# Interface substitutions in a nanobody against an Acinetobacter DUF2171 protein

## The starting interface

The starting design was a 123-residue nanobody that sat with all three CDR loops against strands and adjoining loops of a DUF2171 domain-containing protein from Acinetobacter. All structures were computer models, and effects on binding were calculated from them rather than measured.

Target sequence: MTTINVENIKSHADVIASCGTKVGEVDHLQGSDQIKLTKHGDGHHHLIPVSWVGEITDNKIVLTKDSQEVKDTWVEV

Starting nanobody: EVQLVESGGGLVQPGGSLRLSCAASGFSLRFAGNSWVRQAPGKGLEWIGTIYILGKTSYNPSLKSLVTISRDNSKNTLYLQMNSLRAEDTATYYCAAVSYLYDSSSGESADYWGQGTTVTVSS

Backbone model:
């Protein structure tokens, strides 16, 4: 279990759900506790909380939630 | 090219144990969700269990006491340990993976499946 350093959440990092599905790429941190993902094909950005991050390695952000949970609960903006 | 290759199947007596292997190439299992699934002759697919990227495992409750899934990231290999085998465990066993590295025409990830390895439990 690793403490997440938000400075390691870099623009353009791949965001990968626990199941292995890529759910997006980091656009930027919004505030201290949200990650804004780059615009999806539907024309919208999505926000996910930093608290969903389980691991950051090799410029990849691995989430603790699977892709269904992410897509069911992320915030569209 | 992404490949998953199962091995270790064969004939085993009831009550026996067997460990199946799934060697991955073309991607790293470290960043993939990995599952074992089986299909008995004439039956549908039955999920056995999944090991997630961060190492958590989830199992089919009916099989939980009989199976253990593990992953060796240094060998890029997924394992299925099966114990106390019964005739109804006769099936083709498949490994499957979801990896973010492979583009699909429809989205952000794709499922990969091996060709399967056959386990026969003789009664």
């Amino acid at each position: 279990m690793t403490t997440i350093n938000v400075e390691n959440i870099k623009s353009h990092a791949d965001v990968i759900a626990s199941c292995g599905t890529k759910v997006g790429e980091v656009d930027h941190l919004q505030g201290s506790d949200q990650i804004k993902l780059t615009k999806h094909g539907d024309g919208h950005h999505h926000l996910i909380p930093v608290s969903w991050v389980g691991e950051i390695t090799d410029n990849k952000i691995v989430l603790t939630k699977d892709s269904q949970e992410v897509k069911d609960t992320w915030v569209e903006v | 090219e992404v490949q998953l290759v199962e091995s270790g199947g064969g004939l085993v007596q009831p009550g026996g144990s067997l460990r199946l292997s799934c060697a991955a190439s073309g991607f790293s299992l470290r960043f993939a969700g990995n599952s074992w699934v089986r299909q008995a002759p004439g039956k549908g697919l039955e999920w056995i269990g999944t090991i997630y990227i961060l190492g958590k495992t989830s199992y089919n409750p009916s099989l939980k006491s009989l199976v253990t899934i593990s992953r060796d990231n240094s060998k890029n290999t997924l394992y299925l340990q099966m114990n106390s085998l019964r005739a109804e465990d006769t099936a083709t066993y498949y490994c499957a993976a979801v990896s973010y590295l492979y583009d699909s025409s429809s989205g952000e990830s794709a499922d990969y499946w091996g060709q399967g390895t056959t386990v026969t439990v003789s009664s």

Numbering is sequential along each chain. In CDR1, R30 formed a salt bridge with target E55, F31 lay against target T57 and K60, and G33 made a backbone hydrogen bond with target C19. In CDR2, Y52 and I53 met the target loop around S18, while L54 rested on the strand surface near target V62. In CDR3, V98 touched target G20, S109 touched target T21, and Y100 spanned a broader patch beside them.

Each round was built on, and compared with, the best design so far, called the incumbent.

## Binder Y100 and the CDR2 contacts

Round 1 combined Y52->F, L54->W and Y100->E. Y52 had touched target S18 and C19, and L54 target G54, E55, V62 and T64. Y100 had lain across target D14, I16, K22 and K60, hydrogen bonding to K60 and the G20 backbone. Predicted binding was far weaker, and no reliable pose emerged. Glutamate may have been a poor replacement for the ring despite the nearby lysines, although the CDR2 substitutions could also have contributed.

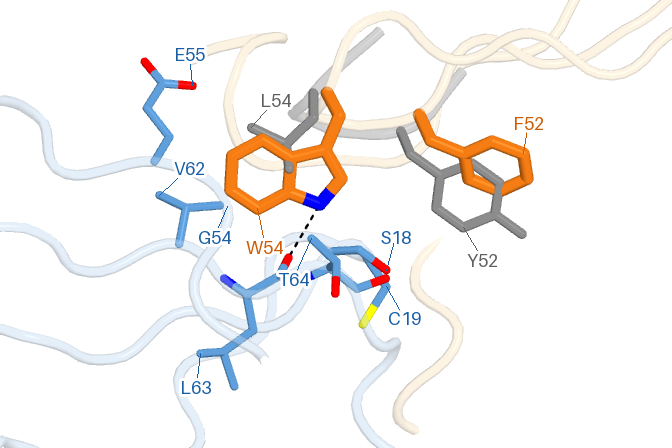
L54->W and Y52->F near target S18, C19, E55 and V62, with old side chains in gray, new ones in orange and target residues in blue. Each close-up shows one of several predicted models, with close polar atoms joined by dashes; some don't hold up in repeat predictions, and the text doesn't count them.

Round 2 paired R30->Y, at the salt bridge to target E55, with Y100->T, over the patch around target I16. The pair was computed to be strongly unfavorable, and the binder could not be placed with confidence. Tyrosine lacks arginine's charge and threonine lacks a ring's reach, so either loss was a plausible cause.

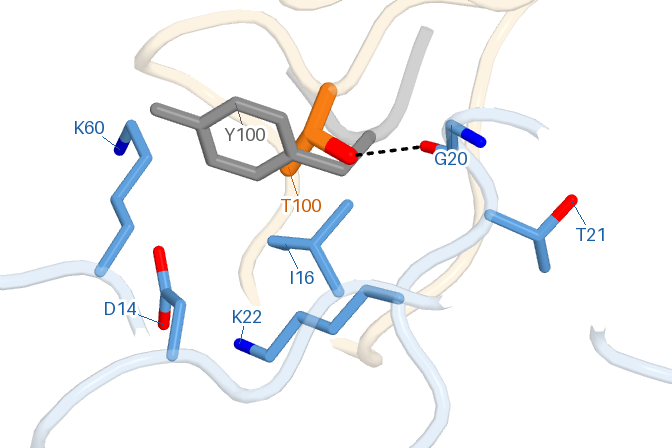
Y100->T among target D14, I16, K22 and K60.

Round 3 introduced R30->T, G33->Q and Y100->I, replacing residues that had engaged target E55, the target C19 backbone and the target I16 patch, respectively. The variant came out far behind in the prediction, with no dependable pose. Keeping position 100 hydrophobic was not enough in this combination, which also removed a charge and may have crowded a close backbone approach.

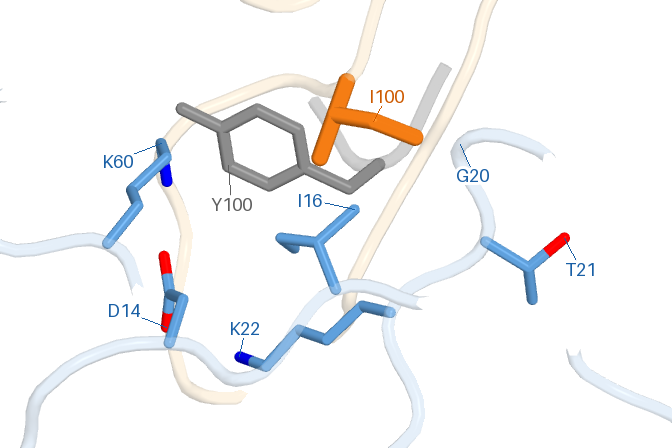
Y100->I beside target D14, I16, K22 and K60.

In round 4, Y52->S, L54->K and S109->D altered the contacts with target S18 and C19, the surface around target V62, and target T21. The modelled interface deteriorated sharply, leaving the geometry uncertain. Although lysine could in principle pair with target E55, exchanging CDR2's aromatic and aliphatic side chains for polar ones may have sacrificed too much packing.

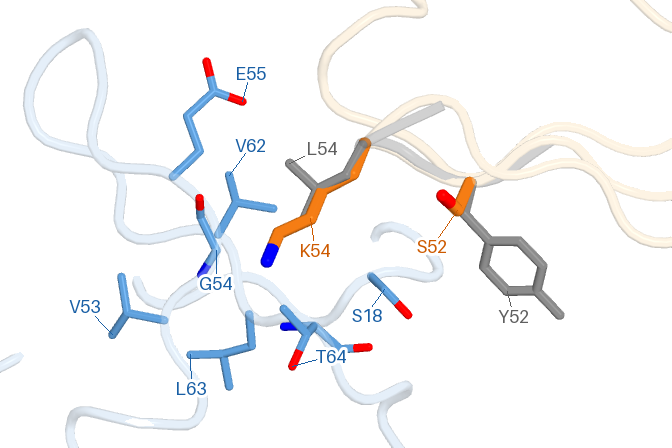
L54->K and Y52->S with target S18, E55, V62 and T64.

## Binder position 98 and CDR1

Round 5 made R30->N, V98->Y and E108->M. R30 had paired with target E55, V98 had rested on target G20, and E108 had only grazed target K22. Together the substitutions were predicted to be very harmful. Without a credible pose, the missing charge and crowding by tyrosine both remained possible explanations.

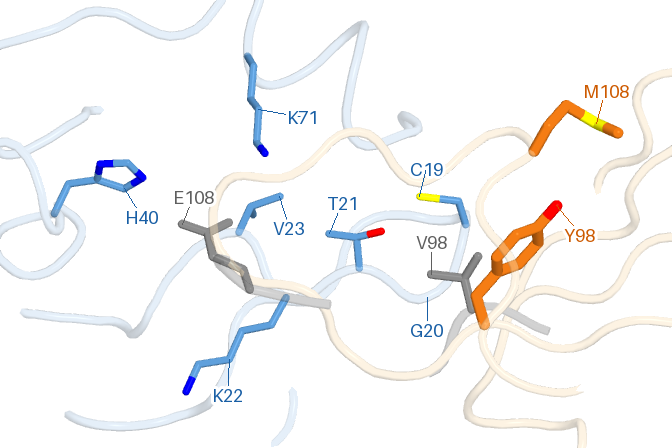
V98->Y and E108->M near target C19, G20, T21 and K22.

Round 6 tested V98->H alone, at the contact with target G20. Predicted binding was stronger, and the variant became the incumbent. H98 lay along target C19, G20 and T21 and hydrogen bonded to T21, while binder S109 lost its contact with that threonine. Histidine probably suited this loop because its compact ring offered both a flat packing surface and a polar partner for the threonine.

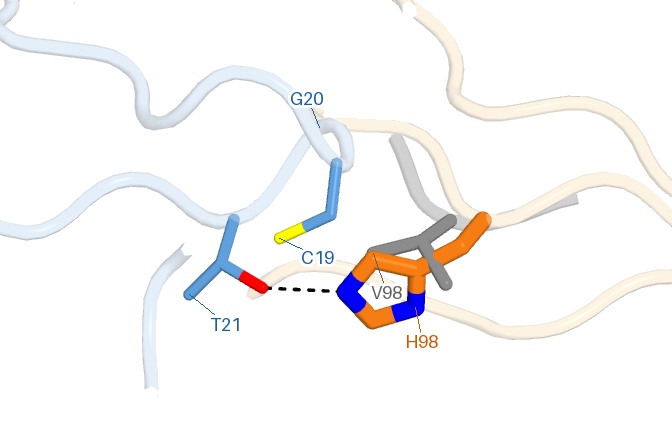
V98->H against target C19, G20 and T21.

Round 7 applied R30->Q and G33->N to the residues that bonded with target E55 and C19. The result was computed to be highly unfavorable, and no trustworthy arrangement was found. Glutamine cannot form the salt bridge, and a side chain at position 33 may have obstructed the backbone pairing, but these effects were not separated.

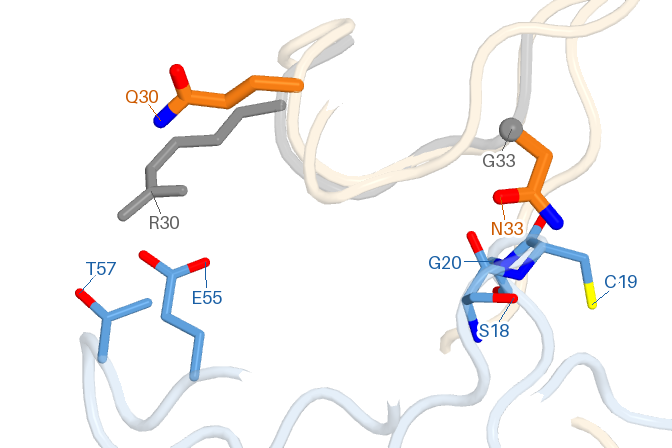
G33->N and R30->Q near target C19, E55 and T57.

Round 8 joined F31->Y with H98->D. F31 had contacted target T57, K60 and V62, and H98 had covered the target loop from C19 to T21. This variant fell far behind in the prediction and had no well-defined pose. Aspartate may have removed useful ring packing while placing a charge against uncharged residues.

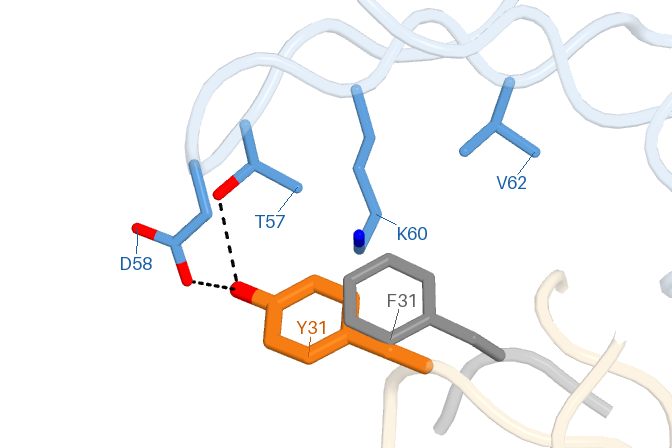
F31->Y beside target T57, D58, K60 and V62.

Round 9 repeated F31->Y at the same site, now with N34->L and S58->D, at binder positions that had no persistent target contact. The modelled interface improved, and all three substitutions were carried forward. Y31 packed against target I16, K60 and V62 and hydrogen bonded to target T57 and D58, while binder L34 and D58 stayed out of steady contact. The added hydroxyl offered a likely explanation, though its effect was not isolated. The result also pointed to H98->D as the probable liability in round 8.

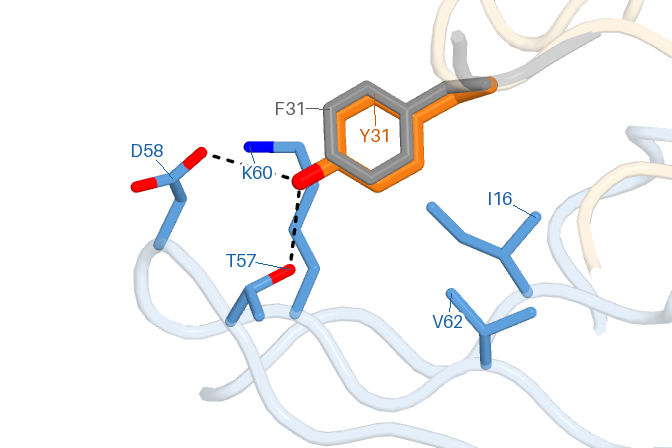
F31->Y with target I16, T57, D58, K60 and V62.

Round 10 combined H98->N with S99->V. H98 had lain along target C19 to T21, whereas S99 had merely brushed target G20. Predicted binding was weaker. N98 hydrogen bonded to target T21 and the C19 backbone but lacked the ring's packing, and V99 remained marginal. Binder I53 gained contact with target G20, and Y31 lost target I16. Hydrogen bonding apparently did not replace packing, although valine may have shared the cost.

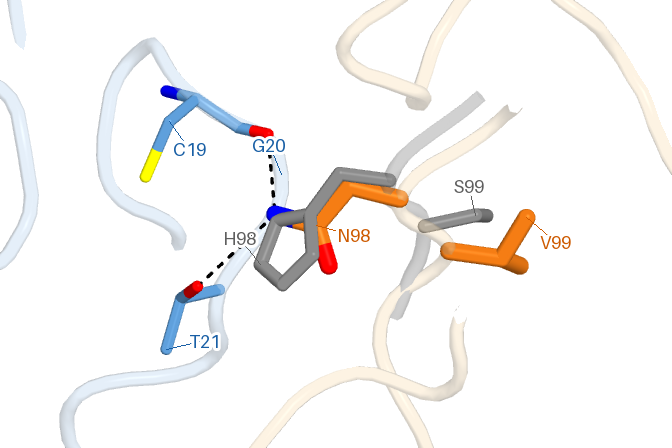
H98->N and S99->V at target C19, G20 and T21.

Round 11 made Y31->R and S105->G. Y31 had occupied the site lined by target I16, T57, D58, K60 and V62, while S105 had no regular partner. The pair was predicted to be harmful. R31 formed a salt bridge with target D58 but gave up the tyrosine's packing. Binder R30 also lost its bond to target T57, and H98 its contact with target C19, suggesting that the new charge pair was worth less than the ring.

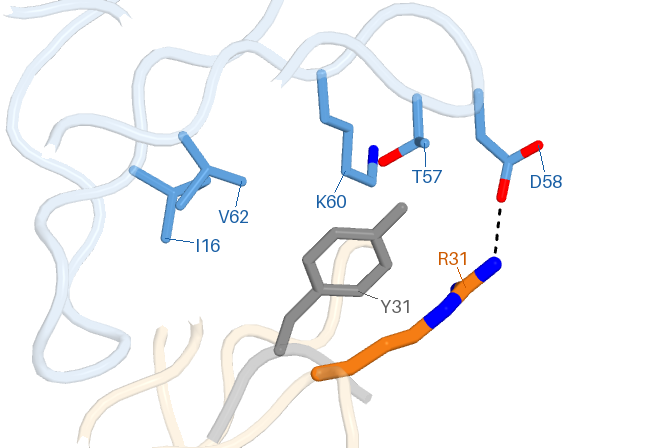
Y31->R among target I16, T57, D58, K60 and V62.

Round 12 tried H98->Q with S99->V, replacing the ring on target C19 to T21 and the serine that skimmed target G20. The modelled interface deteriorated greatly. Q98 kept only the hydrogen bond to target T21, and V99 hardly engaged. As in round 10, I53 gained target G20 and Y31 lost target I16. An amide again seemed to reproduce histidine's polarity without its fit.

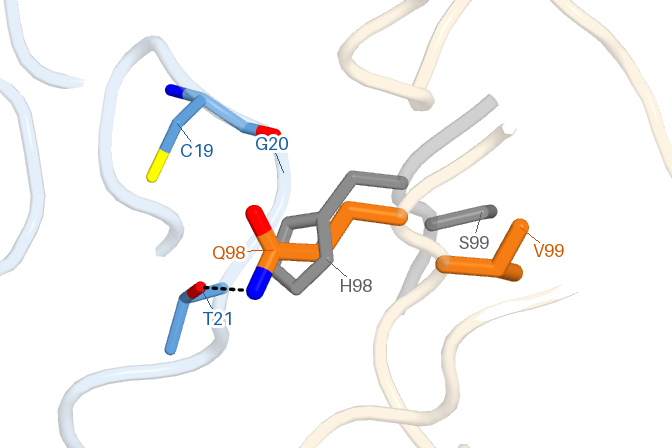
H98->Q and S99->V beside target C19, G20 and T21.

## The CDR3 flank and the aromatic contacts

Round 13 introduced E108->Y at a position with no lasting target contact. It was predicted to be harmless but brought no clear gain, so the incumbent stayed. Y108 leaned on target K22, a contact that was perhaps too peripheral to matter.

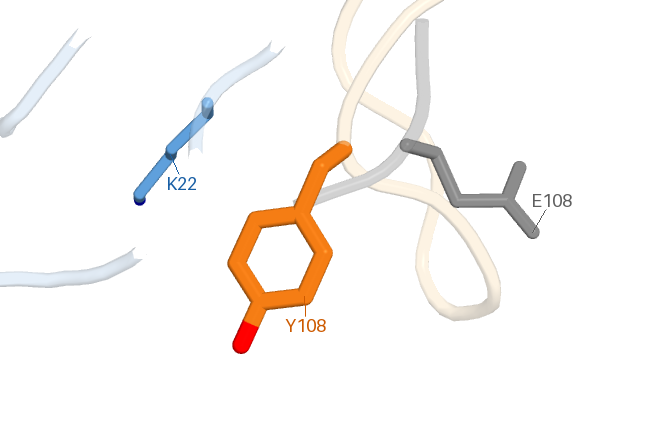
E108->Y next to target K22.

Round 14 exchanged rings through H98->Y and Y100->F. H98 had covered target C19 to T21, and Y100 had spanned target D14, I16, K22 and K60, with a hydrogen bond to D14. Predicted binding was much weaker. Y98 touched only target T21, and F100 retained only target K22 and the backbone bond to target G20. Binder I53 gained target G20, but R30 lost target T57 and Y31 lost target I16. Aromatic character alone appeared insufficient, with ring size at 98 and the hydroxyl at 100 both possible factors.

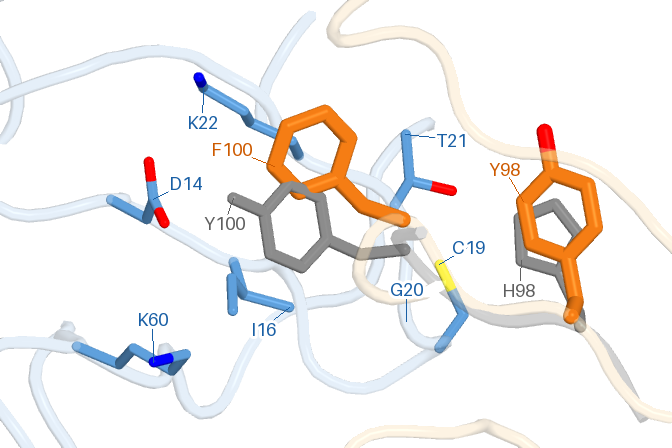
Y100->F and H98->Y with target D14, I16, G20, T21, K22 and K60.

Round 15 tested Y31->N alone, replacing the side chain that lay on target I16, K60 and V62 and bonded to target T57 and D58. The substitution was computed to be unfavorable. N31 scarcely reached target K60, and binder R30 and H98 lost the same contacts as in round 11. This supported a need for aromatic bulk as well as polarity at position 31.

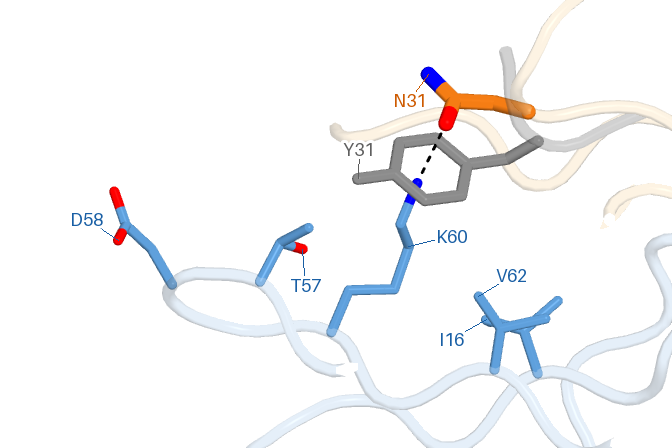
Y31->N near target I16, T57, D58, K60 and V62.

Round 16 paired L29->I with E108->Y; neither original residue had held a steady target contact. The variant came out ahead in the prediction and became the incumbent. Neither new side chain engaged the target consistently, but binder S106 gained hydrogen bonds to target K22 and E25, and the G107 backbone bonded to target D14. Direct contacts therefore did not explain the gain, which may have reflected a shift in CDR3. Since E108->Y alone had been neutral, L29->I or the combination was probably responsible.

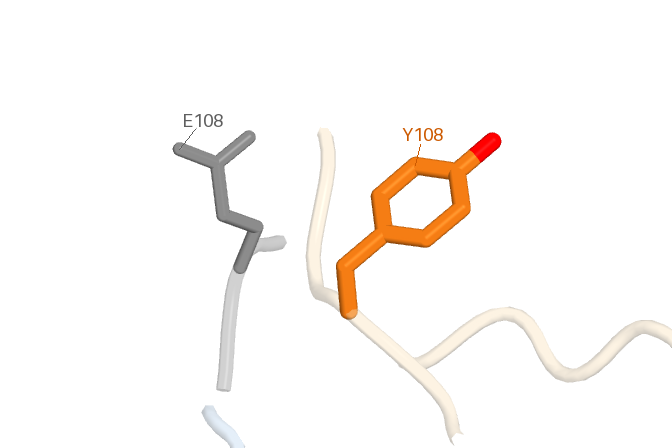
E108->Y, with no target residue close enough to be drawn.

Round 17 made H98->Q on its own, where histidine had rested on target G20 and T21 and bonded to the latter. It was predicted to be very harmful. Q98 preserved the bond but not the packing. Binder Y100 lost its bond to target D14, and S106 those to target K22 and E25. New contacts from Y31, I53 and S109 to target D58, G20 and T21, respectively, did not compensate. This isolated the value of histidine, whose ring may also have helped position the rest of CDR3.

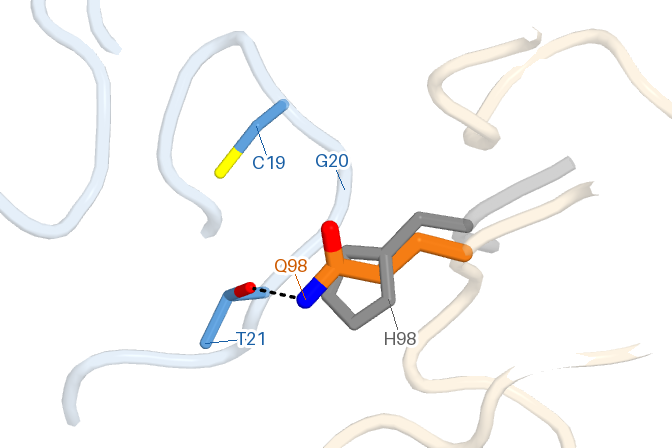
H98->Q against target C19, G20 and T21.

## The target strands around E55, K60 and V62

Round 18 combined I53->R, L54->G and Y102->F. I53 had touched target S18 and V62 and shared a backbone bond with S18. L54 had covered target G54, E55, V62 and T64, and Y102 had met target K60. The modelled interface deteriorated severely, and no convincing pose remained. Loss of CDR2's hydrophobic cover over target V62 seemed a likelier cause than the conservative change at 102.

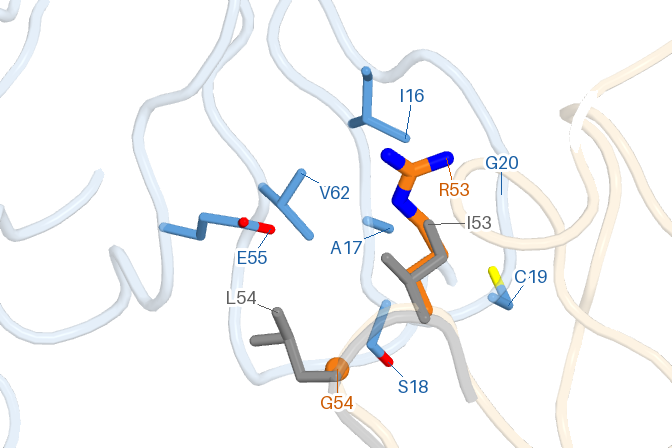
I53->R and L54->G near target S18, G20, E55 and V62.

Round 19 introduced R30->L, Y102->P and G107->A. R30 had bonded to target E55 and T57, Y102 had lain against target K60, and the G107 backbone had bonded to target D14 and K22. Predicted binding was far weaker, with the placement unresolved. Leucine removed the charge, while proline and alanine may have restricted the shape of CDR3.

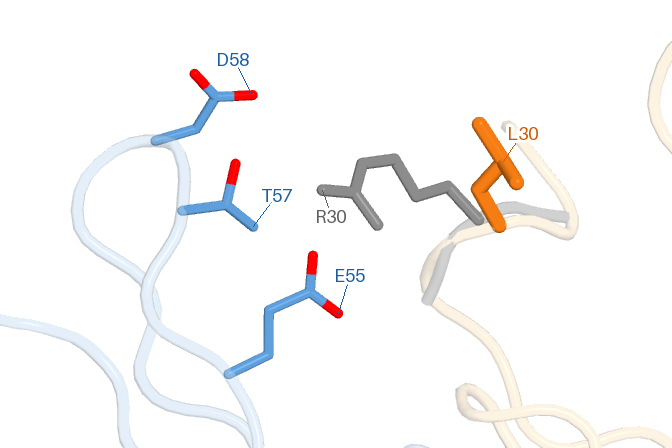
R30->L beside target E55, T57 and D58.

## The complete interface

The best design was the incumbent from round 16, carrying L29->I, F31->Y, N34->L, S58->D, V98->H and E108->Y. Its interface was modelled with confidence, and its predicted binding was far stronger than that of the starting design.

Final nanobody: EVQLVESGGGLVQPGGSLRLSCAASGFSIRYAGLSWVRQAPGKGLEWIGTIYILGKTDYNPSLKSLVTISRDNSKNTLYLQMNSLRAEDTATYYCAAHSYLYDSSSGYSADYWGQGTTVTVSS

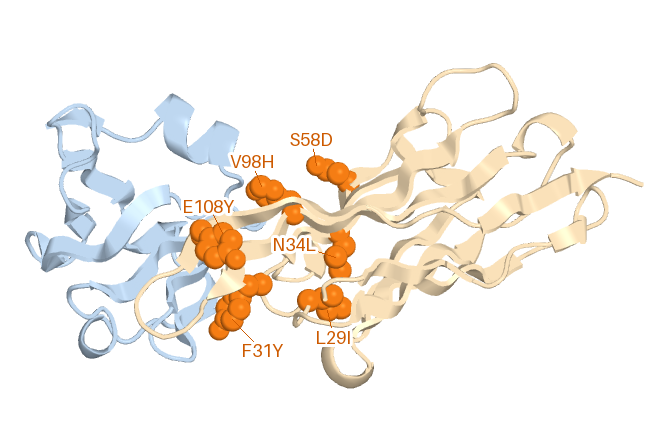
The final complex, with the target in pale blue, the binder in pale orange and side chains that differ from the start as orange spheres.

The predictions favored a binder that paired backbones with target S18, C19 and G20 through I53, G33 and Y100, and surrounded that loop with well-fitted rings. The clearest preference was for histidine at 98, which combined packing with a hydrogen bond to target T21; variants replacing it with an amide, aspartate or tyrosine all fell behind. Position 31 favored an aromatic ring over target K60 and V62, packing that persisted in the final model even though Y31's hydrogen bonds did not.

Evidence from combined substitutions also favored keeping tyrosine at 100, arginine at 30 opposite target E55, glycine at 33, and aromatic or aliphatic side chains at 52 to 54. Binder S106, G107 and S109 supplied a polar rim around target K22. Above all, the predictions argued against trading ring or hydrophobic packing for a side chain that offered only a charge or hydrogen bonds.